# Fitting a minibinder to Fusarium cofilin

This site on cofilin from the Fusarium oxysporum species complex poses a mixed chemical problem. A helix offers greasy methionine and alanine side chains among positive charges, and the loop leading into it exposes polar backbone. A binder has to cover the nonpolar surface without stranding polar groups. All structures and binding effects described here were computed, and none were measured.

Target sequence: MASSITVSPDCSTAYTQLKDDKKYTYIIYRIVGKEIVTGETSEDGQWEDLQENLHKKGPAFAVYDFGESYGHKIAFISWTPGDTTARTKMIYGSVRDTVRHSLDNFSLHINAYDAGDIDKGGVLRLLD

Starting binder, 63 residues: QFFENLNFEERRSFMRFLMKELGFSEEMIKNQFKEYESLGEEKMYKFGQELLKEYKEDYEKAQ

In silico complex, binder last:
């Protein structure tokens, strides 16, 4: 099942726009059918806006650029909150490394299961 | 519950069976066990309980 899930070329295109062009502050990716696709992008969203999206919309991968103040360090987040089914956790977990490696150049990797795992203060401390 | 009475190796074997019945490949099953090795037996046990619940729900819907 997971070995047949592919990363849409759109995902790498969007990530390049975040990383190289500084067009986006964050991107959210989701598995739709047999494909990982770019779901949402934000040009000026803050960490709190990302948190709100993740809480409202459920399991996802995300990338977030902390901006110039943090040397444009980028986090990769794998979000499978506690109400995610075991099957969905398996699917997301099985493709996580493939997605992360296809995008590359992350300063921080967060495997997040609840609100505490994406608490802003906690995440900023991990950047040190 | 039946799952609670299994020893460590019996639980792993039963969880492997459940994952196969839910349609996952051997490779995905191996990766899932690898993911949970560092999380400890308790978290693996909770994951196994959720697998069993989902298997039972699918089986009942197929009846």
């Amino acid at each position: 099942m997971a070995s047949s899930i592919t990363v849409s070329p759109d995902c790498s295109t969007a990530y390049t726009q975040l990383k190289d062009d500084k067009k986006y502050t964050y991107i959210i990716y989701r598995i739709v059918g047999k494909e990982i696709v770019t779901g949402e992008t934000s040009e000026d969203g803050q960490w709190e806006d990302l948190q709100e999206n993740l809480h409202k919309k459920g399991p996802a991968f995300a990338v977030y650029d902390f901006g110039e103040s943090y040397g444009h360090k980028i986090a990769f987040i794998s979000w499978t909150p506690g109400d995610t089914t075991a099957r969905t956790k398996m699917i997301y977990g099985s493709v996580r490394d493939t997605v992360r490696h296809s995008l590359d150049n992350f300063s921080l990797h967060i495997n997040a299961y609840d609100a505490g795992d994406i608490d802003k203060g906690g995440v900023l401390r991990l950047l040190d | 519950q039946f799952f609670e009475n299994l020893n460590f190796e019996e639980r792993r074997s039963f969880m492997r069976f459940l994952m196969k019945e839910l349609g996952f490949s051997e490779e995905m099953i191996k990766n899932q066990f690898k993911e949970y090795e560092s999380l400890g037996e308790e978290k693996m046990y909770k994951f196994g309980q959720e697998l069993l619940k989902e298997y039972k729900e699918d089986y009942e819907k197929a009846q």

The starting design, which served as the first lead, gathered hydrophobic side chains around the target's Ala86 and Met90 and formed salt bridges to its Arg87 and Arg96. Each variant was built on the current lead and compared with it. All substitutions were in the binder.

## Y36W and E50R

Tyr36, in helix 2, grazed the target's Lys89, while Glu50, in helix 3, lay against its Ala86. The predicted effect of this variant was to reduce binding. No reliable pose emerged. Arginine near Lys89 may have been repelled, but the bulkier tryptophan could also have been responsible.

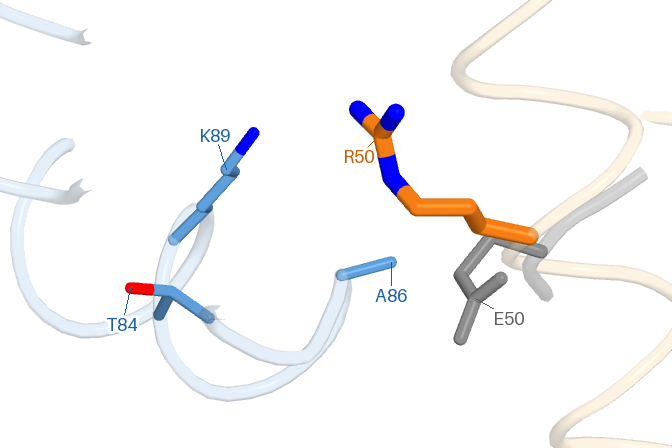
E50R near target Thr84, Ala86 and Lys89, with the old side chain gray, the new one orange and target residues blue. Only one of the repeated predictions is pictured each time, with dashes for its possible hydrogen bonds; some don't hold up in repeat predictions, and the text doesn't count them.

## G23F and Q32N

Gly23, in a loop, brushed the target's Met1, and Gln32, in helix 2, rested on its Met90. The result was likely a poorer binder, with no dependable pose. Asparagine may have been too short to cover Met90, or the loop may have needed glycine's flexibility.

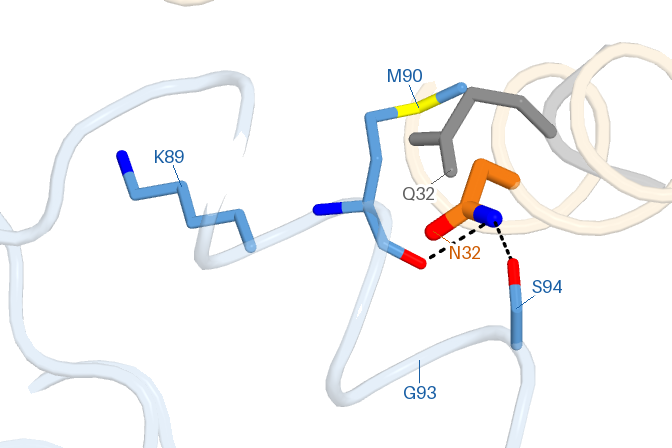
Q32N with target Lys89, Met90, Gly93 and Ser94.

## M19P, F47Y and D58E

Met19, in helix 1, touched the target's Met90. In helix 3, Phe47 covered target Ala86 and Met90, and Asp58 paired with target Arg87. With these substitutions, predicted binding was sharply reduced and the pose became uncertain. Proline disrupts helices, making it a suspect, although none of the three was tested alone.

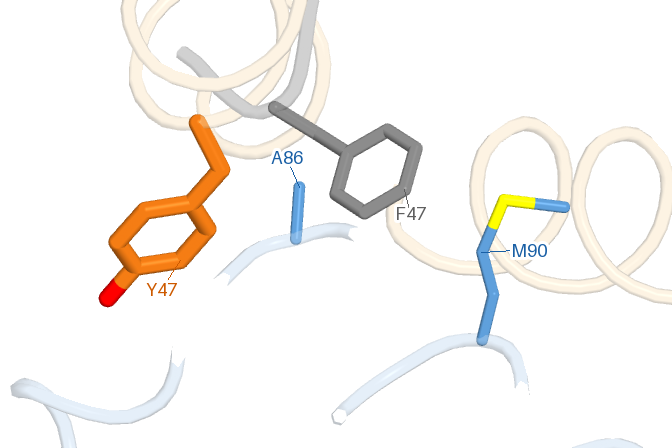
F47Y, laid onto the earlier design's pose, with target Ala86 and Met90.

## F24Y, F47L and E54K

Phe24, in the loop, contacted the target's Arg87 and Met90, and Phe47 its Ala86 and Met90. Glu54, in helix 3, packed against target Thr85 and Ala86, hydrogen-bonded to the backbone of Ala86 and Arg87, and formed a salt bridge with Arg87.

The variant showed much weaker predicted binding and could not be placed reliably. Reversing the charge beside Arg87 was a plausible cause, though both ring substitutions may have contributed.

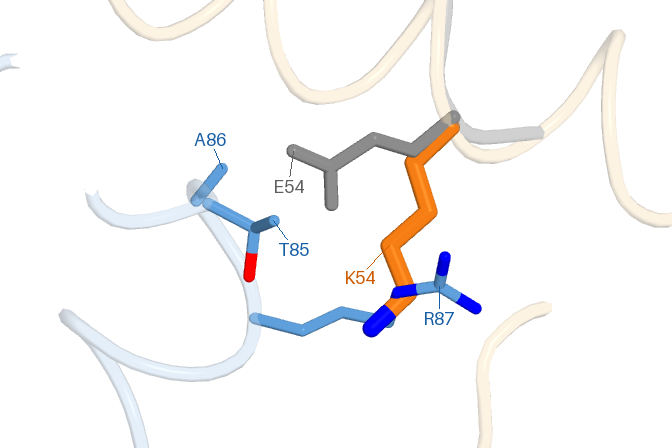
E54K, laid onto the earlier design's pose, with target Thr85, Ala86 and Arg87.

## K46N

Lys46, in helix 3, had no persistent contact with the target. Computationally, the variant bound comparably to the current lead. Asparagine made no lasting contact either, which probably explained the indifference. The starting design remained the lead.

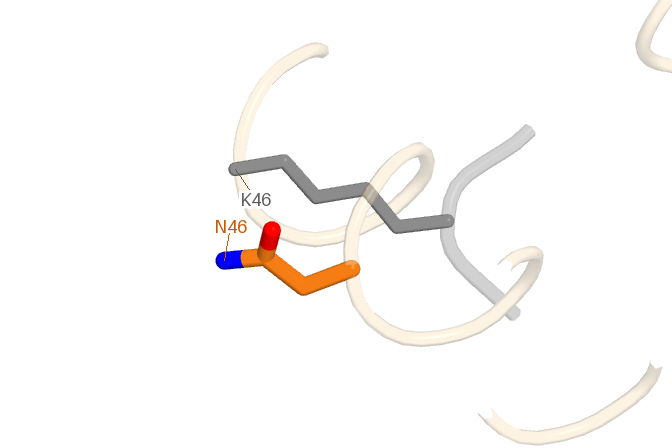
K46N, with no target residue close enough to be drawn.

## N31I and E50Q

Asn31, in helix 2, had no stable partner, and Glu50 lay against the target's Ala86. The modelled effect was improved binding, and both substitutions were carried forward.

Ile31 settled against target Ser94. Gln50 hydrogen-bonded to the target's Lys89 and to the backbone of its Gly82 and Thr84. An amide can donate hydrogen bonds as well as accept them, whereas a carboxylate only accepts, so glutamine plausibly suited this loop better. This pairing alone could not divide the credit.

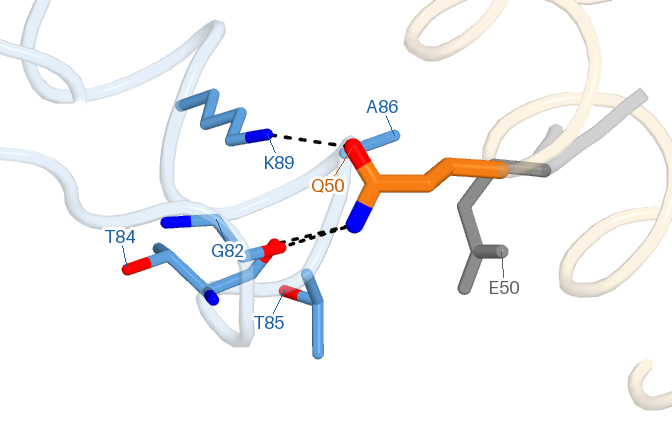
E50Q with target Gly82, Thr84, Ala86 and Lys89.

## F24L and F47W

Phe24 contacted the target's Arg87 and Met90, while Phe47 now spanned its Ala86, Lys89 and Met90. This was likely a far poorer binder than the current lead, and no convincing pose was found. Tryptophan may have crowded the target helix, but leucine's part could not be separated.

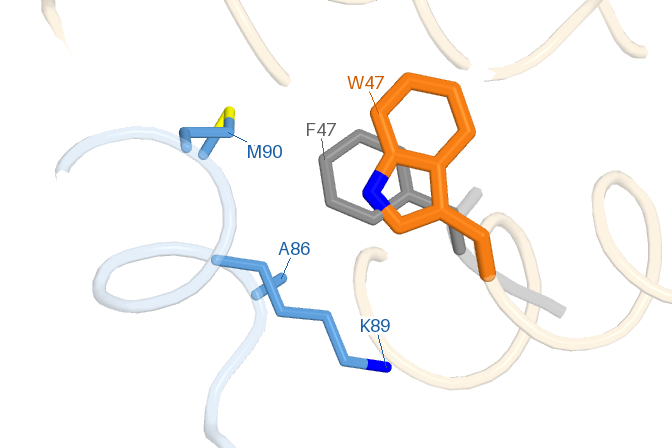
F47W with target Ala86, Lys89 and Met90.

## Q32M

Gln32 rested on the target's Met90. With Q32M applied, predicted binding was enhanced, and this variant became the current lead.

Met32 touched both Met90 and Gly93 of the target. A flexible, nonpolar side chain presumably matched that patch better than an amide. Elsewhere, binder Tyr36 and Lys43 picked up target Tyr113, while binder Met28 lost target Ala2 and Ile31 lost Ser94, so some benefit may have come from the interface shifting.

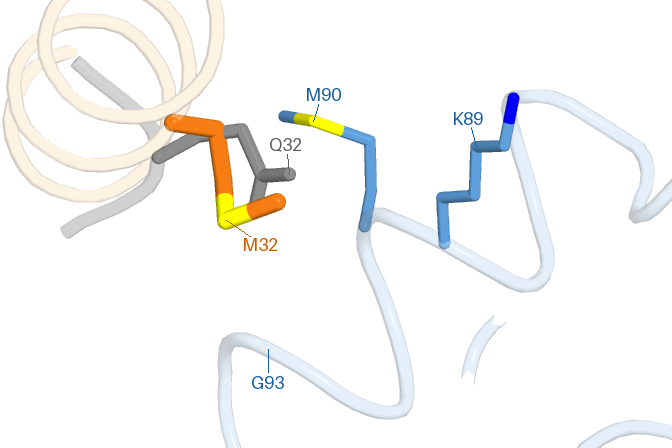
Q32M with target Lys89, Met90 and Gly93.

## F47E

Phe47 lay across the target's Ala86, Lys89 and Met90. The variant showed greatly reduced binding in the prediction and had no trustworthy pose. Although glutamate might have paired with Lys89, it removed a broad hydrophobic face and put a charge against nonpolar surface, which probably cost far more.

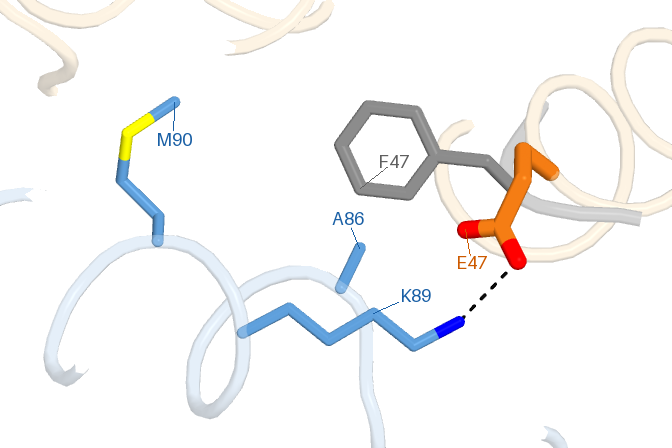
F47E with target Ala86, Lys89 and Met90.

## E21K, F24A and K46H

Glu21, in helix 1, had no regular target contact. Phe24 touched the target's Met1, Arg87 and Met90, and Lys46 had come to rest on its Gly82. Computationally, the variant compared favorably with the current lead, and all three substitutions were kept.

Lys21 stayed clear of the target, Ala24 only skimmed Met1 and Met90, and His46 hydrogen-bonded to the Gly82 backbone. Binder Leu22 gained target Met90 as Phe47 lost it, and binder Met32 traded target Gly93 for Lys89. The new hydrogen bond or the repacking may have helped; either way, the ring at 24 was dispensable here.

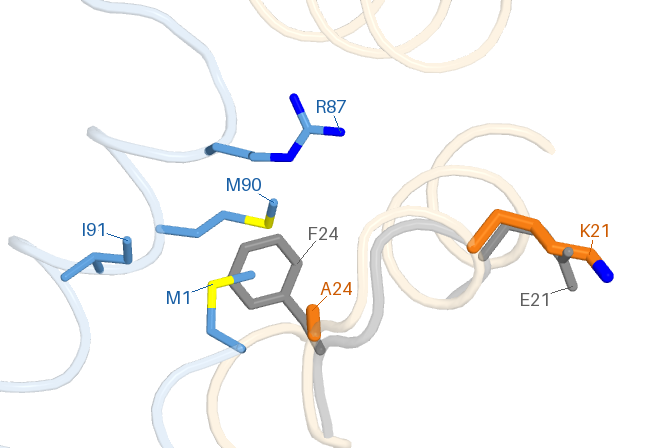
F24A and E21K with target Met1, Arg87, Met90 and Ile91.

## M28L and L51A

Met28, in helix 2, contacted the target's Met1 and Ser94, and Leu51, in helix 3, covered its Ala86. The predicted effect was a large drop in binding.

Leu28 touched target Met90, Gly93 and Ser94, while Ala51 scarcely reached Ala86. Binder Lys43 gained a salt bridge to target Asp117, and Phe47 regained Met90. Uncovering Ala86 may have outweighed these gains, though M28L could have shared the blame.

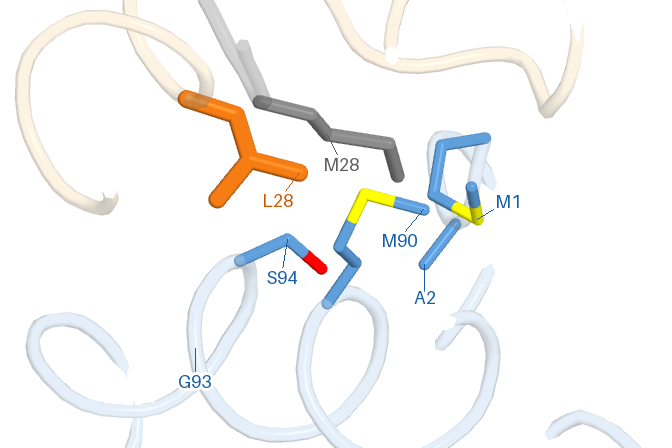
M28L with target Met1, Met90, Gly93 and Ser94.

## L39V and Q50E

Leu39, in helix 2, leaned on the target's Tyr113, and Gln50 bonded to its Gly82, Thr84 and Lys89. The result was likely a much poorer binder.

Val39 still reached Tyr113. Glu50 formed a salt bridge with Lys89 but gave up the backbone bonds, and binder His46 also released Gly82. The Lys43 bridge to target Asp117 and the Phe47 contact with Met90 appeared again, apparently without making up for the loosened loop.

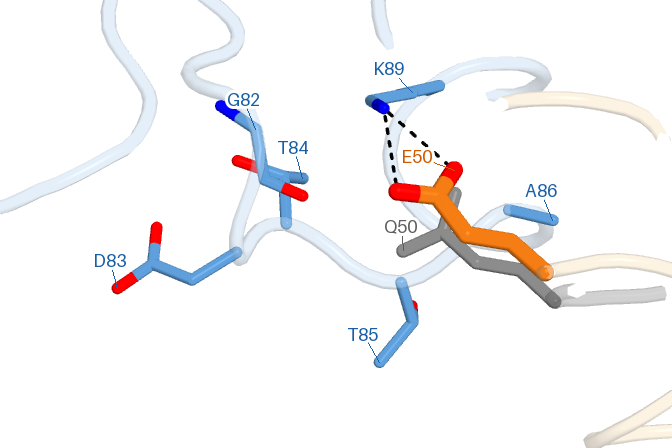
Q50E with target Gly82, Thr84, Ala86 and Lys89.

## A24G, L39F and Q50M

Ala24 skimmed the target's Met1 and Met90, Leu39 touched its Tyr113, and Gln50 bonded to its Gly82, Thr84 and Lys89. With these substitutions, modelled binding was greatly reduced.

Gly24 just brushed Met90, and Phe39 kept Tyr113. Met50 packed against target Thr85, Ala86 and Lys89 without hydrogen bonding, and binder His46 lost Gly82. Contacts also shifted around binder Leu22, Met28 and Ile31. Extra packing seemed a poor exchange for the loop bonds, although no substitution was isolated.

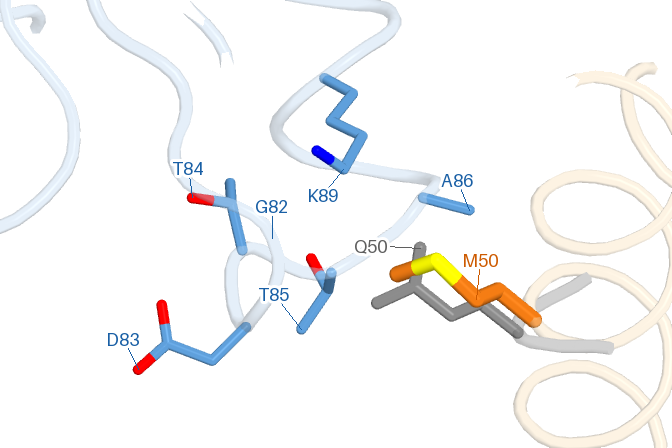
Q50M with target Gly82, Thr84, Thr85, Ala86 and Lys89.

## E54Y

Glu54 sat against the target's Thr85 and Ala86, bonding to the Ala86 and Arg87 backbone and to Arg87's charged side chain. The variant showed far weaker predicted binding, with no reliable pose. Backbone NH groups at the start of a helix lack partners within it, so glutamate probably capped them while also pairing with the arginine. A bulky, neutral tyrosine was ill suited to that job.

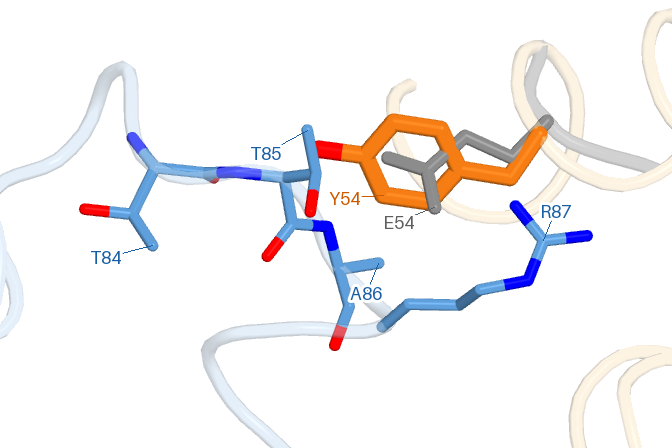
E54Y, laid onto the earlier design's pose, with target Thr84, Thr85, Ala86 and Arg87.

## A24L and E54D

Ala24 lightly touched the target's Met1 and Met90, and Glu54 engaged its Thr85, Ala86 and Arg87. Computationally, the variant bound much less favorably than the current lead, and its pose was unresolved. Aspartate kept the charge but, being a carbon shorter, may not have reached the backbone. Leucine at 24 could also have interfered.

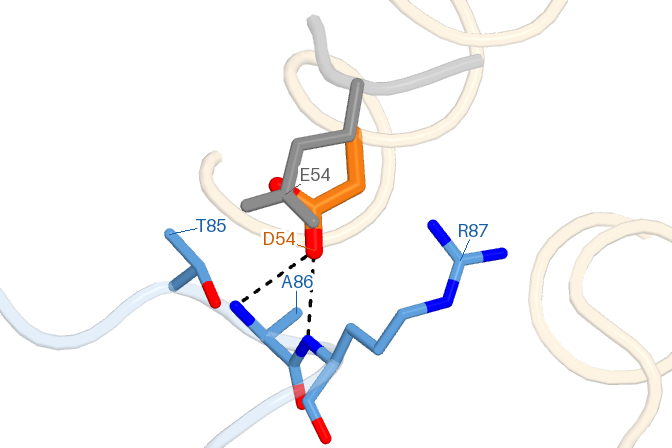
E54D with target Thr85, Ala86 and Arg87.

## Q50E

Gln50 hydrogen-bonded to the target's Gly82 and Thr84 backbone and to its Lys89. The predicted effect of this substitution alone was to reduce binding.

Glu50 again exchanged those bonds for a Lys89 salt bridge. Binder His46 lost Gly82 and Tyr36 lost Tyr113, while Leu22, Ile31 and Phe47 gained packing. The amide's backbone bonds therefore seemed worth more than the ion pair. The larger drop with L39V included suggested that valine carried its own cost.

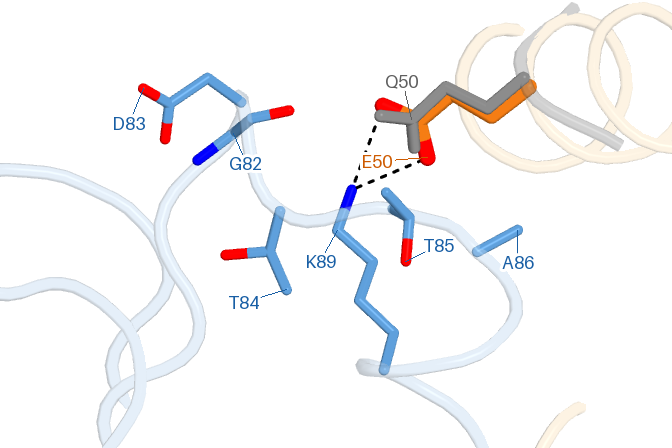
Q50E with target Gly82, Asp83, Thr84 and Lys89.

## What this target wants from a binder

The best design carried E21K, F24A, N31I, Q32M, K46H and E50Q. It was predicted to bind far better than the start, with a confidently modelled interface.

Final sequence: QFFENLNFEERRSFMRFLMKKLGASEEMIKIMFKEYESLGEEKMYHFGQQLLKEYKEDYEKAQ

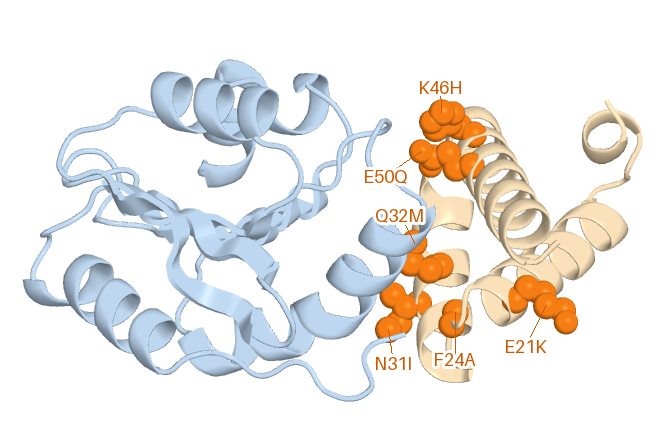
The final complex, with the target pale blue, the binder pale orange and side chains that differ from the start as orange spheres.

The predictions favored hydrophobic cover for the target helix: binder Phe47 and Leu51 over Ala86, and Met19, Leu22 and Met32 around Met90. At the start of that helix they favored binder Glu54, with Asp58 also pairing with target Arg87. The preceding target loop suited hydrogen-bonding side chains, namely Gln50 and possibly His46. On the flank, binder Glu35, Tyr36, Leu39 and Lys43 surrounded target Tyr113, with Glu35 bridging to Arg96 and Lys43 to Asp114.

Single substitutions gave the firmest guidance, favoring methionine over glutamine at 32 and arguing against an acid at 47 or 50 and tyrosine at 54. Combined variants suggested, less directly, avoiding other replacements of Phe47 or Glu54, a smaller side chain at 51, and trading the loop's hydrogen bonds for extra packing.